Walking a nanobody across the surface of the System killer suppression protein

The target is the System killer suppression protein, from bacteria; the stretch used here may be one domain of it. The binder is a nanobody, a single antibody domain that touches its target mostly through three loops, CDR1, CDR2 and CDR3. Residues are numbered sequentially along each chain as shown. No binding was measured for anything described here: the structures and the effects of every mutation are computed.

Target sequence: MDINFATQKLTKIFNSEKLLRKEYGSENVRIIIRRMMVLRAAPTLEDVSHRPPERRHELKRARKGKFTVDLKQPYRLIFKPNHKPLPKKDDGGIDIKRVTAITILGVEDYH
Starting nanobody: QVQLVESGGGLVQPGRSLRLSCAASGYTFDDGLTAWYRQAPGKQRELVASIFSEDITKYADSVKGRFTISRDNGKNTVYLQMNSLKPEDTAVYYCNVGWNEYWGQGTQVTVSS

Backbone model:
């Protein structure tokens, strides 16, 4: 999929192993890079596994329309589809078979 | 400013080898992502190989065991060694750095008898 970033700061961090390590720690940096490679290589969001290790899923309630893949527990990589208009199914849900571009929003902690 | 220059393409017979090079200015390969993509006529651009840092690599299934991505820190250059070339490897090959940031102009590889 095509990947961009929500901020210039994220773009800089995610394009440097040294900055990724400084921001997220050595264990997470390798997992972040592996997840990013899976996202980049996948033709669509559907091609990103909902099973371990990625566990791709859509967030709920106020964060509906955003997606995560797992990092080292308790952290997640959070992103959203980058389409105008958003590809939608007849029920109004996002059609992940037609999502070919995403925006990385950052790394977060699940608690 | 990032600039990418691909070289090493050409016309070769099936079973032969080529080595593609991507030289960068304004970007250091040893700290970031570099990828090789290819596009055949009438087809979508596809990932061939990627490398992040010194040891995280990914290959397309169609090239595993035949192609190797590597880098030379002294020359700030990334390579794609292509062995046992097949007619289906015929494409324009593009160097890409970052998670979609910068692209080279491409180099043509043609595999034909």
């Amino acid at each position: 999929m095509d990947i961009n970033f929500a901020t210039q700061k994220l773009t800089k961090i995610f394009n440097s192993e040294k900055l990724l390590r400084k921001e997220y720690g050595s264990e997470n940096v390798r997992i972040i890079i592996r997840r990013m490679m899976v996202l980049r290589a996948a033709p669509t969001l559907e091609d990103v596994s909902h099973r371990p290790p990625e566990r791709r899923h859509e967030l709920k309630r106020a964060r509906k329309g955003k997606f995560t893949v797992d990092l080292k527990q308790p952290y997640r990589l959070i992103f959203k589809p980058n389409h105008k208009p958003l590809p939608k199914k007849d029920d109004g849900g996002i059609d992940i078979k037609r999502v070919t571009a995403i925006t990385i929003l950052g790394v977060e902690d699940y608690h | 400013q990032v600039q990418l220059v691909e070289s090493g393409g050409g016309l070769v017979q099936p079973g032969r080898s080529l080595r593609l090079s991507c030289a960068a200015s304004g970007y250091t390969f040893d700290d970031g992502l570099t990828a090789w993509y290819r596009q055949a006529p009438g087809k979508q651009r596809e990932l061939v190989a990627s490398i992040f840092s010194e040891d995280i690599t990914k290959y397309a299934d169609s090239v595993k065991g035949r192609f190797t991505i590597s880098r030379d820190n002294g020359k700030n250059t990334v390579y794609l060694q292509m062995n046992s070339l097949k007619p289906e490897d015929t494409a324009v090959y593009y160097c890409n750095v970052g998670w979609n940031e910068y692209w080279g102009q491409g180099t043509q590889v043609t595999v034909s008898s």

In the starting model, the nanobody sits on a target surface that mixes oily side chains with charged ones. Trp99 in CDR3 is the centrepiece. It lies against the target's Ile3, Phe5, Phe14, Met36, Met37 and Arg40, and hydrogen-bonds to the backbone of Phe14, while its own backbone bonds to Asn15 and Arg40. Beside it, binder residues Asn96, Asn100 and Tyr37 hydrogen-bond to the target's Arg40. In CDR2, Asp55 forms a salt bridge with the target's Arg30, Ile56 rests on Arg30, Ile33 and Met37, and Phe52 covers Ser16, Glu17, Leu20 and Ile33. In CDR1, Asp31 bonds to Ser16 and to the backbone of Glu17 and Lys18. Each mutant below is compared with the parent sequence, the best design at that point.

The first mutant was I56L+E101I. Ile56 sat on the target's Arg30, Ile33 and Met37, while Glu101, in CDR3, only grazed Phe5, Thr11 and Asn15. The pair was predicted to be deleterious, so the starting design remained the parent sequence. Leu56 kept Arg30 and Ile33 but lost Met37, Ile101 just brushed Thr11, and the binder's Ser53 lost its hydrogen bond to Glu17. The thinner contact may explain the result, but the two mutations cannot be separated.

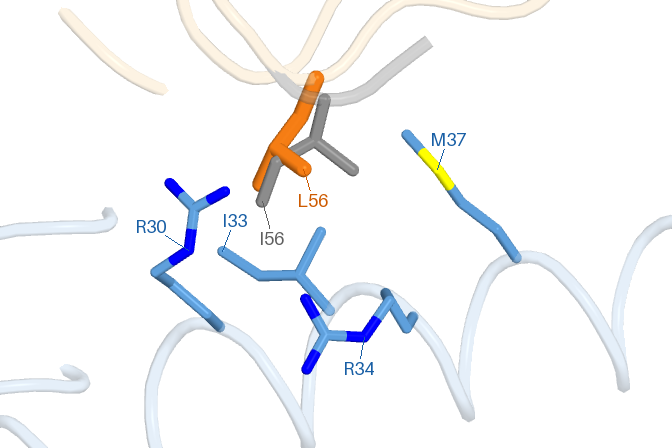
Close-up of I56L near the target's Arg30, Ile33, Arg34 and Met37, with the old side chain in gray, the new one in orange and the target in blue. Each close-up shows one of several predicted models, with close polar atoms joined by dashes; the discussion ignores those that don't recur across predictions.

The next mutant, D31R+G32H+I56L, changed two neighbours in CDR1 and residue 56 in CDR2. Asp31 had its network of bonds to Ser16, Glu17 and Lys18, Gly32 merely skimmed Asn15, and Ile56 had the contacts already described. This triple mutant was a better predicted binder and became the parent sequence. That is surprising on contacts alone, because Arg31 only skimmed Glu17, His32 touched nothing steadily, and Ser53 again lost Glu17. Leu56 now rested on Arg34 and Met37, and Leu33 gained Met37. One plausible factor is charge: an arginine suits the acidic Glu17 better than an aspartate does. The credit still belongs to all three mutations together.

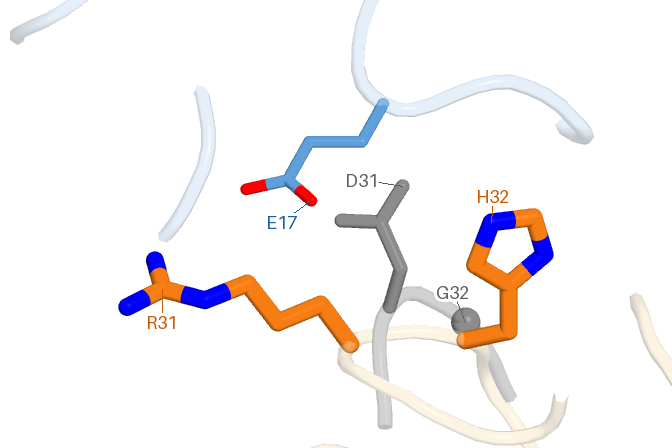
Close-up of D31R and G32H near the target's Glu17, with the old binder laid onto the new pose.

D55Y+N100Y put a tyrosine in each of two loops. Asp55 held the salt bridge with the target's Arg30, and Asn100 now only brushed Ile3. The modelled interaction got much weaker, and the parent sequence stood. Tyr100 did gain contacts, lying on Ile3 and Arg40 and bonding to the backbone of Met1, but Tyr55 barely met Arg30. The likely cost is the lost salt bridge, since tyrosine carries no negative charge to offer an arginine.

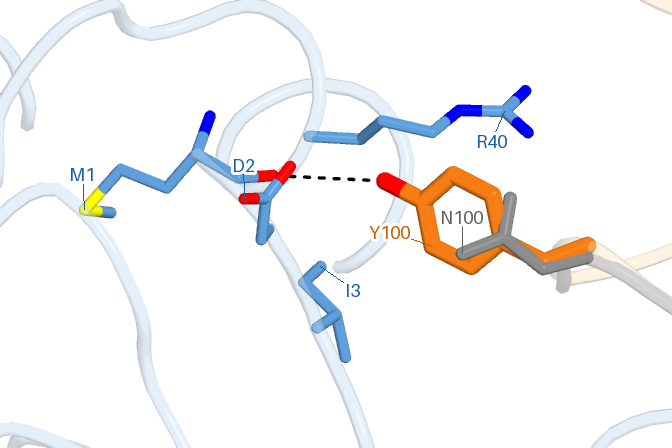
Close-up of N100Y near the target's Met1, Asp2, Ile3 and Arg40.

S50Y+W99M enlarged a small CDR2 residue and replaced the central tryptophan. Ser50 lightly touched the target's Met37 and Arg40; Trp99 covered Phe5, Phe14, Asn15, Met36, Met37 and Arg40. This mutant was predicted to bind far worse and was dropped. The model could not place it reliably, so there are no new contacts to interpret. Methionine is oily but lacks tryptophan's broad aromatic face, which may matter here, though Tyr50 could share the blame.

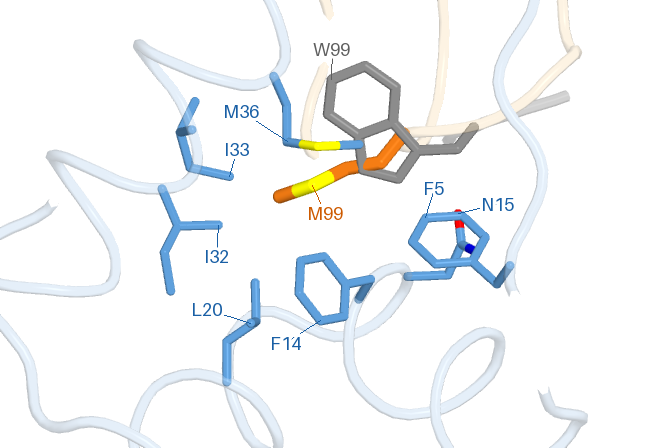
Close-up of W99M near the target's Phe5, Phe14, Asn15, Leu20, Ile32, Ile33 and Met36.

A35E+N100D+E101Q altered the charges around the target's Arg40. Ala35 grazed that arginine, Asn100 grazed Ile3, and Glu101 lay against Asn15. The mutant was predicted to be deleterious, and the parent sequence was kept. Yet both Glu35 and Asp100 formed salt bridges with Arg40. Against that, Asp100 came close to the target's Asp2, which has the same charge, Gln101 had only a loose hold on Asn15, and the backbone bond from Gly98 to Arg40 disappeared. New salt bridges evidently did not repay the losses in this model.

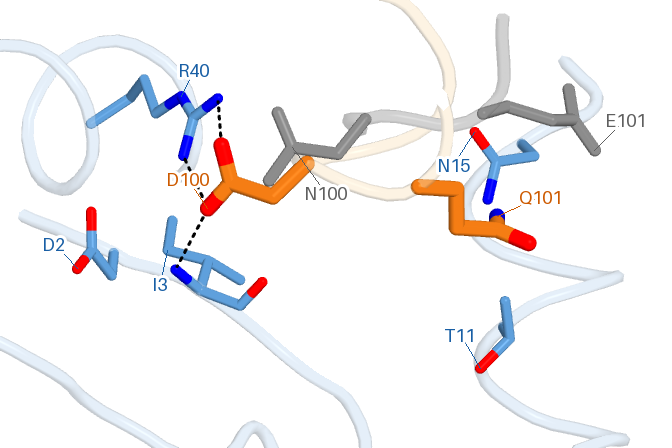
Close-up of N100D and E101Q near the target's Asp2, Ile3, Thr11, Asn15 and Arg40.

A35D+D55Q+W99Y touched three sites: Ala35 beside Arg40, Asp55 in its salt bridge with Arg30, and Trp99 in its wide contact area. It was a far poorer predicted binder, so nothing was carried forward. Asp35 made a salt bridge with Arg40, but Gln55, which is uncharged, just grazed Arg30. Tyr99 lay on Ile3, Phe5, Asn15 and Met36, without Phe14, Met37 or Arg40. The smaller aromatic ring and the missing charge are both reasonable suspects.

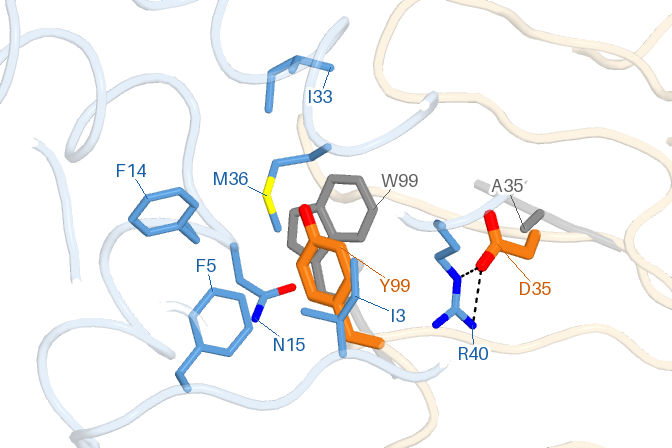
Close-up of W99Y and A35D near the target's Ile3, Phe5, Phe14, Asn15, Ile33, Met36 and Arg40.

R31Y+G98P+N100Q combined a CDR1 mutation with two in CDR3. Arg31 lightly touched Glu17, Gly98 gave a backbone hydrogen bond to Arg40, and Asn100 brushed Ile3. Binding was predicted to be severely impaired, and the parent sequence stayed in place. No trustworthy pose emerged, so the contacts cannot say why. Proline stiffens a backbone that glycine leaves flexible, which is one possible cause at position 98.

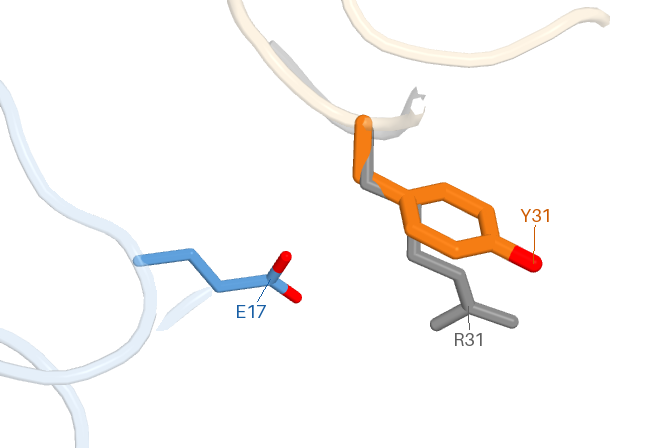
Close-up of R31Y near the target's Glu17, with the mutant laid onto the parent pose.

L56N+N96R+G98N came next. Leu56 rested on the target's Arg34 and Met37, Asn96 hydrogen-bonded to Arg40, and Gly98 bonded to Arg40 through its backbone. The mutant was predicted to bind much worse and was set aside. Here too the model gave no dependable placement. Arg96 would bring a positive charge towards the positive Arg40, a plausible source of trouble, but the three mutations were not tested apart.

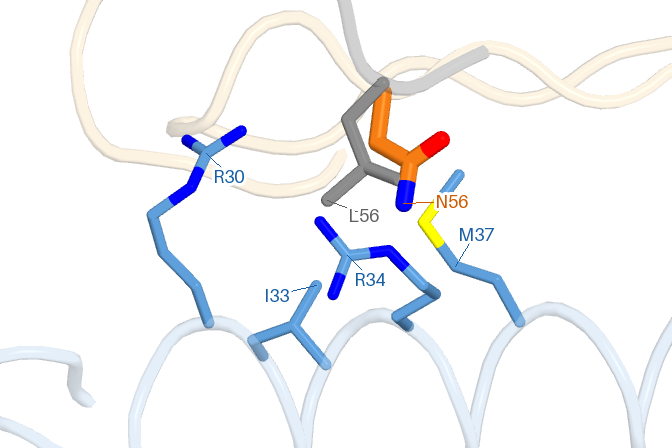
Close-up of L56N near the target's Arg30, Ile33, Arg34 and Met37, with the mutant laid onto the parent pose.

N96H+N100Q again changed two CDR3 residues, Asn96 with its hydrogen bond to Arg40 and Asn100 at the edge of Ile3. The prediction was strongly deleterious, leaving the parent sequence unchanged. His96 only grazed Arg40, Gln100 grazed Ile3 and Thr11, and the backbone bond from Gly98 to Arg40 was also gone. His32 gained a bond to the backbone of Asn15. The weaker grip on Arg40 fits the result, although Gln100 may have contributed.

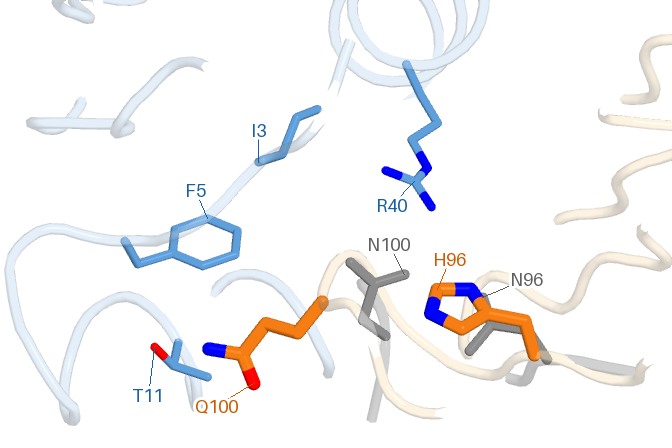
Close-up of N100Q and N96H near the target's Ile3, Phe5, Thr11 and Arg40.

L56Y+N100Q paired the same glutamine with an aromatic residue at position 56, where Leu56 lay on Arg34 and Met37. The modelled interaction became far weaker, and the parent sequence remained. Tyr56 bonded to Arg30 and rested on it and on Ile33, but it gave up Arg34 and Met37. Meanwhile Asp55 lost its salt bridge with Arg30. The bulkier Tyr56 may have disturbed that neighbouring charge pair.

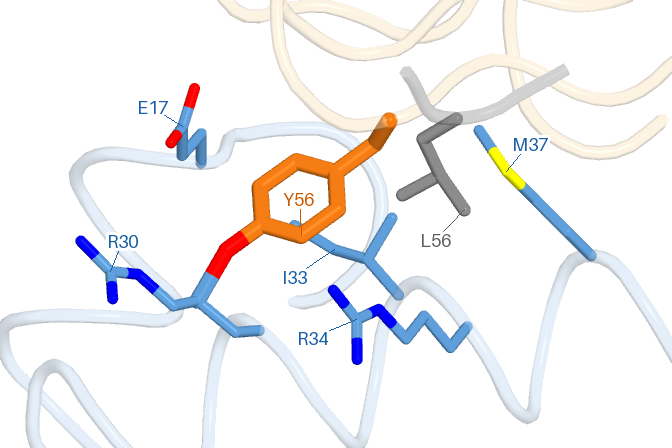
Close-up of L56Y near the target's Glu17, Arg30, Ile33, Arg34 and Met37.

G98S was a single mutation, so its effect can be read directly. Gly98 contributed a backbone hydrogen bond to the target's Arg40. The mutant was predicted to impair binding, and glycine was retained. Ser98 reached Asn15 instead, bonding to it and lying against it, while Trp99 and Glu101 both lost their contact with that residue. Even a small side chain seems to crowd this spot and displace better-placed neighbours.

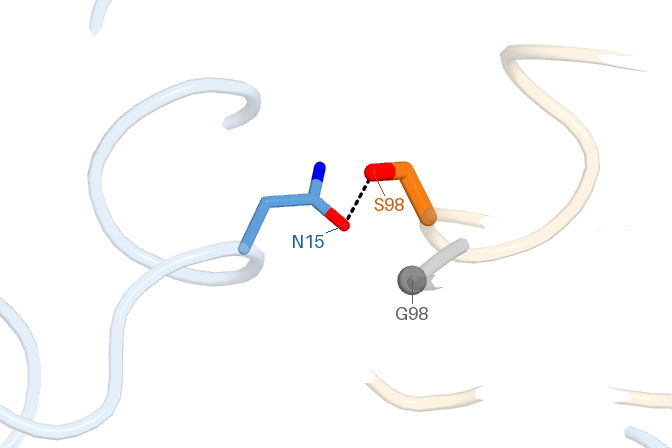
Close-up of G98S near the target's Asn15.

L56W+K58L enlarged one CDR2 residue and removed the charge from another. Leu56 touched Arg34 and Met37, and Lys58 lay along Met37 and Val38. Predicted binding fell sharply, and the parent sequence was kept. Trp56 touched more of the target, adding Ile33, while Leu58 kept only Met37. The salt bridge from Asp55 to Arg30 was lost, as was the Gly98 backbone bond to Arg40. Tryptophan's bulk may have cost more than its extra contact returned.

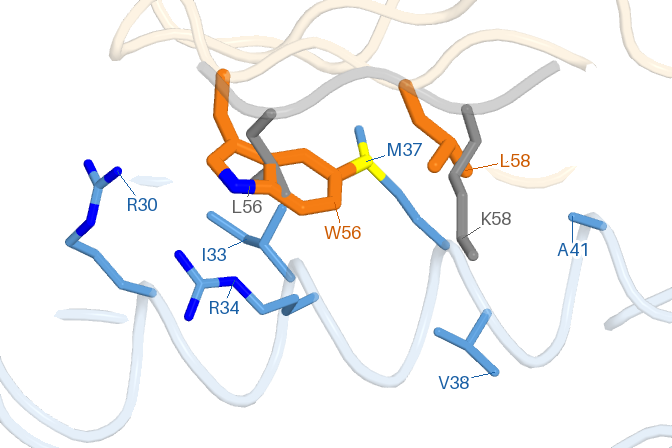
Close-up of L56W and K58L near the target's Arg30, Ile33, Arg34, Met37, Val38 and Ala41.

L33W+S50I+E101N spread across all three loops. Leu33 lay on Met37, Ser50 grazed Met37 and Arg40, and Glu101 lay against Asn15. The triple mutant was a much poorer predicted binder and was not adopted. The whole pose shifted. Trp33 covered Ile33 and Met37, Ile50 reached Met37, and Asn101 bonded to Arg40 and to the backbone of Ile3. However, Asp55 lost Arg30 and Leu56 lost both Arg34 and Met37. The added bulk at positions 33 and 50 may have pushed the binder out of place.

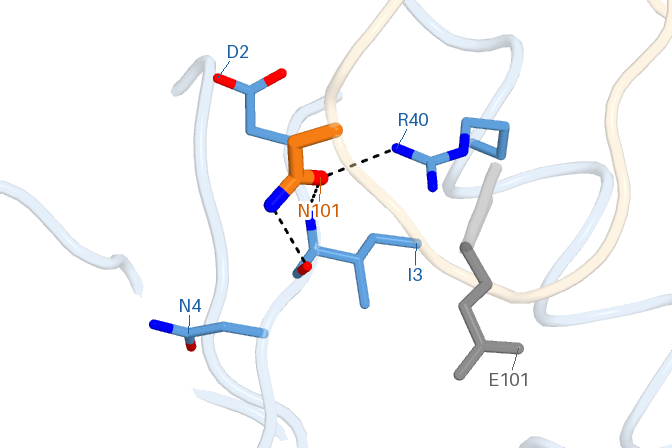
Close-up of E101N near the target's Asp2, Ile3, Asn4 and Arg40, with the old binder laid onto the new pose.

D55L+L56T swapped a charged residue for an oily one and an oily residue for a more polar one. Asp55 held Arg30 by a salt bridge, and Leu56 covered Arg34 and Met37. The change was predicted to be deleterious, so both original residues stayed. Leu55 made no steady contact, and Thr56 kept only Met37. Losing the charge opposite Arg30 is a simple explanation, with the smaller Thr56 a possible second.

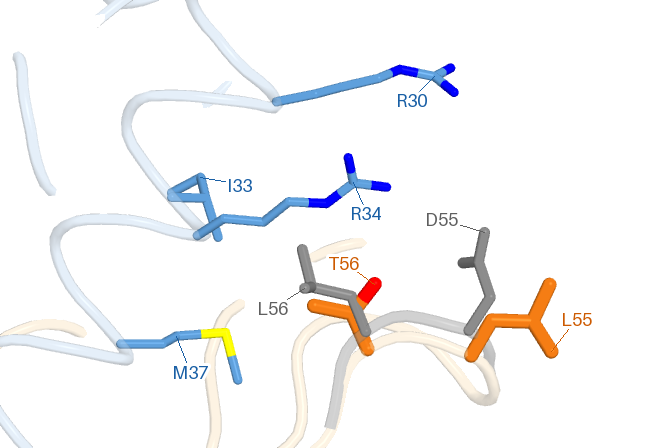
Close-up of L56T and D55L near the target's Arg30, Ile33, Arg34 and Met37.

L33V was another single mutation, trimming the side chain that lay on the target's Met37. It was predicted to improve binding, and Val33 entered the parent sequence. Val33 still rested on Met37, and nearby Arg31 now formed a salt bridge with Glu17. A slightly smaller residue may let CDR1 settle so that these opposite charges meet.

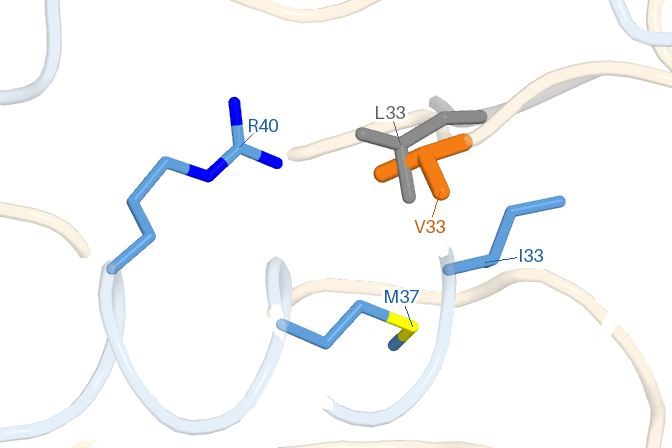
Close-up of L33V near the target's Ile33, Met37 and Arg40.

I51L exchanged one oily residue for another of the same size in CDR2. Ile51 only skimmed the target's Met37. The mutation was predicted to be neutral, and isoleucine was kept. Leu51 skimmed Met37 in the same way, as expected for so similar a side chain at the margin of the interface.

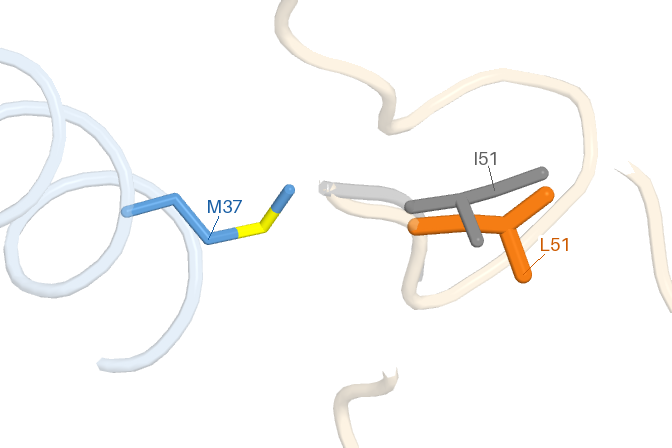
Close-up of I51L near the target's Met37.

F29D+E101I joined a CDR1 mutation to one in CDR3. Phe29 had no steady contact with the target, and Glu101 lay against Asn15. The pair was predicted to be beneficial and was carried forward. Asp29 came near the target's Lys18, a favourable pairing of charges, and Ile101 still lay against Asn15. The binder's Asp30 did end up near the like-charged Glu17. E101I had earlier been part of a losing pair, so its value may depend on its surroundings, and its share of this gain is unknown.

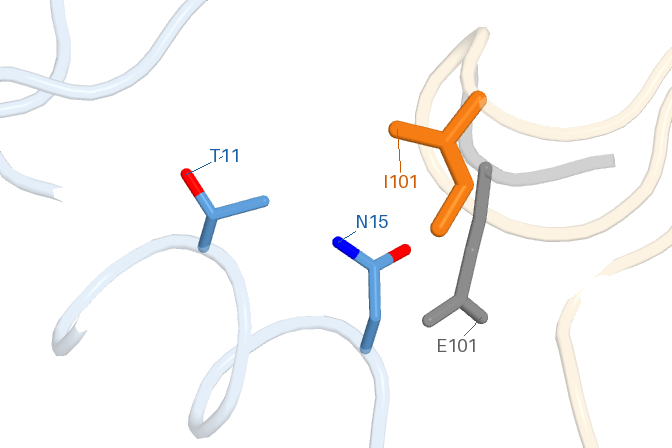
Close-up of E101I near the target's Thr11 and Asn15.

A35I+I51L+F52W increased the bulk at two positions and brought back the leucine at 51. Ala35 grazed Arg40, Ile51 skimmed Met37, and Phe52 lay on Glu17 and Ile33. The mutant was predicted to bind worse, and the parent sequence stood. Ile35 lay on Arg40 and Trp52 kept both of Phe52's contacts, but Val33 lost Met37, and Asn96 and Gly98 lost their bonds to Arg40. Because I51L alone was neutral, suspicion falls on the two larger side chains, with Ile35 possibly crowding the area around Arg40.

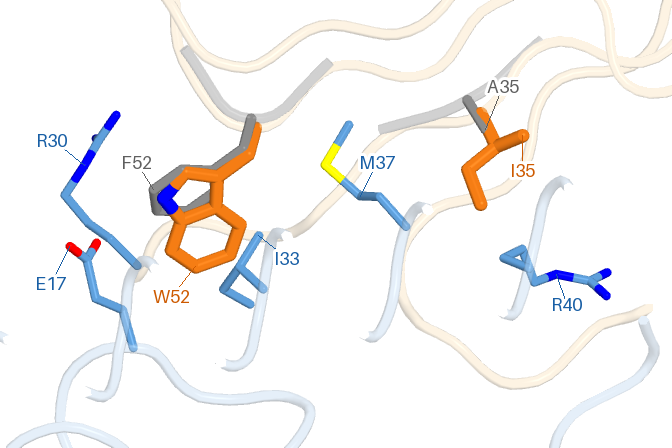
Close-up of F52W and A35I near the target's Glu17, Arg30, Ile33, Met37 and Arg40.

The best design overall is therefore the one that carries F29D+D31R+G32H+L33V+I56L+E101I relative to the start. It is predicted to bind far better than the starting nanobody, in a pose the model places with confidence.

Final nanobody: QVQLVESGGGLVQPGRSLRLSCAASGYTDDRHVTAWYRQAPGKQRELVASIFSEDLTKYADSVKGRFTISRDNGKNTVYLQMNSLKPEDTAVYYCNVGWNIYWGQGTQVTVSS

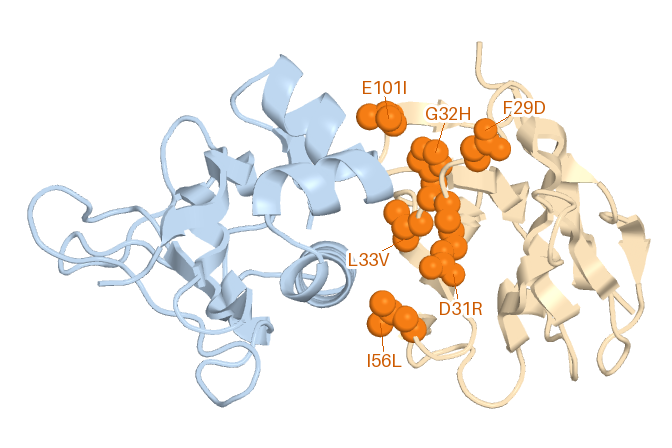
The whole final complex, with the target in pale blue, the binder in pale orange and the side chains that differ from the start as orange spheres.

What does this target want from a binder? The predictions favor a large aromatic residue at the centre, Trp99, spread over the target's Phe5, Phe14, Met36 and Met37; methionine and tyrosine there both appeared in much weaker mutants. Beside it, they favor glycine at 98, where serine alone was harmful, and asparagine at 96 to bond with Arg40.

In CDR2, the predictions favor a negative charge at 55 to pair with the target's Arg30. Tyrosine, glutamine and leucine all lost that pairing, though always alongside other mutations. Position 56 suits a medium-sized oily side chain: leucine is in the best design, while asparagine, threonine, tyrosine and tryptophan all came in losing combinations. Lys58 and Phe52 are best left alone on present evidence, and position 51 accepts either isoleucine or leucine.

In CDR1, a positive charge at 31 suits the target's Glu17, and a compact valine at 33 is favored over leucine. Avoid adding bulk at 35 or 50, and be wary of adding acids near Arg40: at 35 and 100 they made salt bridges without a predicted gain. Asn100 also looks worth keeping, since none of its replacements appeared in an improved design. Most of these cautions rest on combined mutations, so single changes would be the clearest next test. The broader lesson is that a new contact helps only if the contacts around it survive.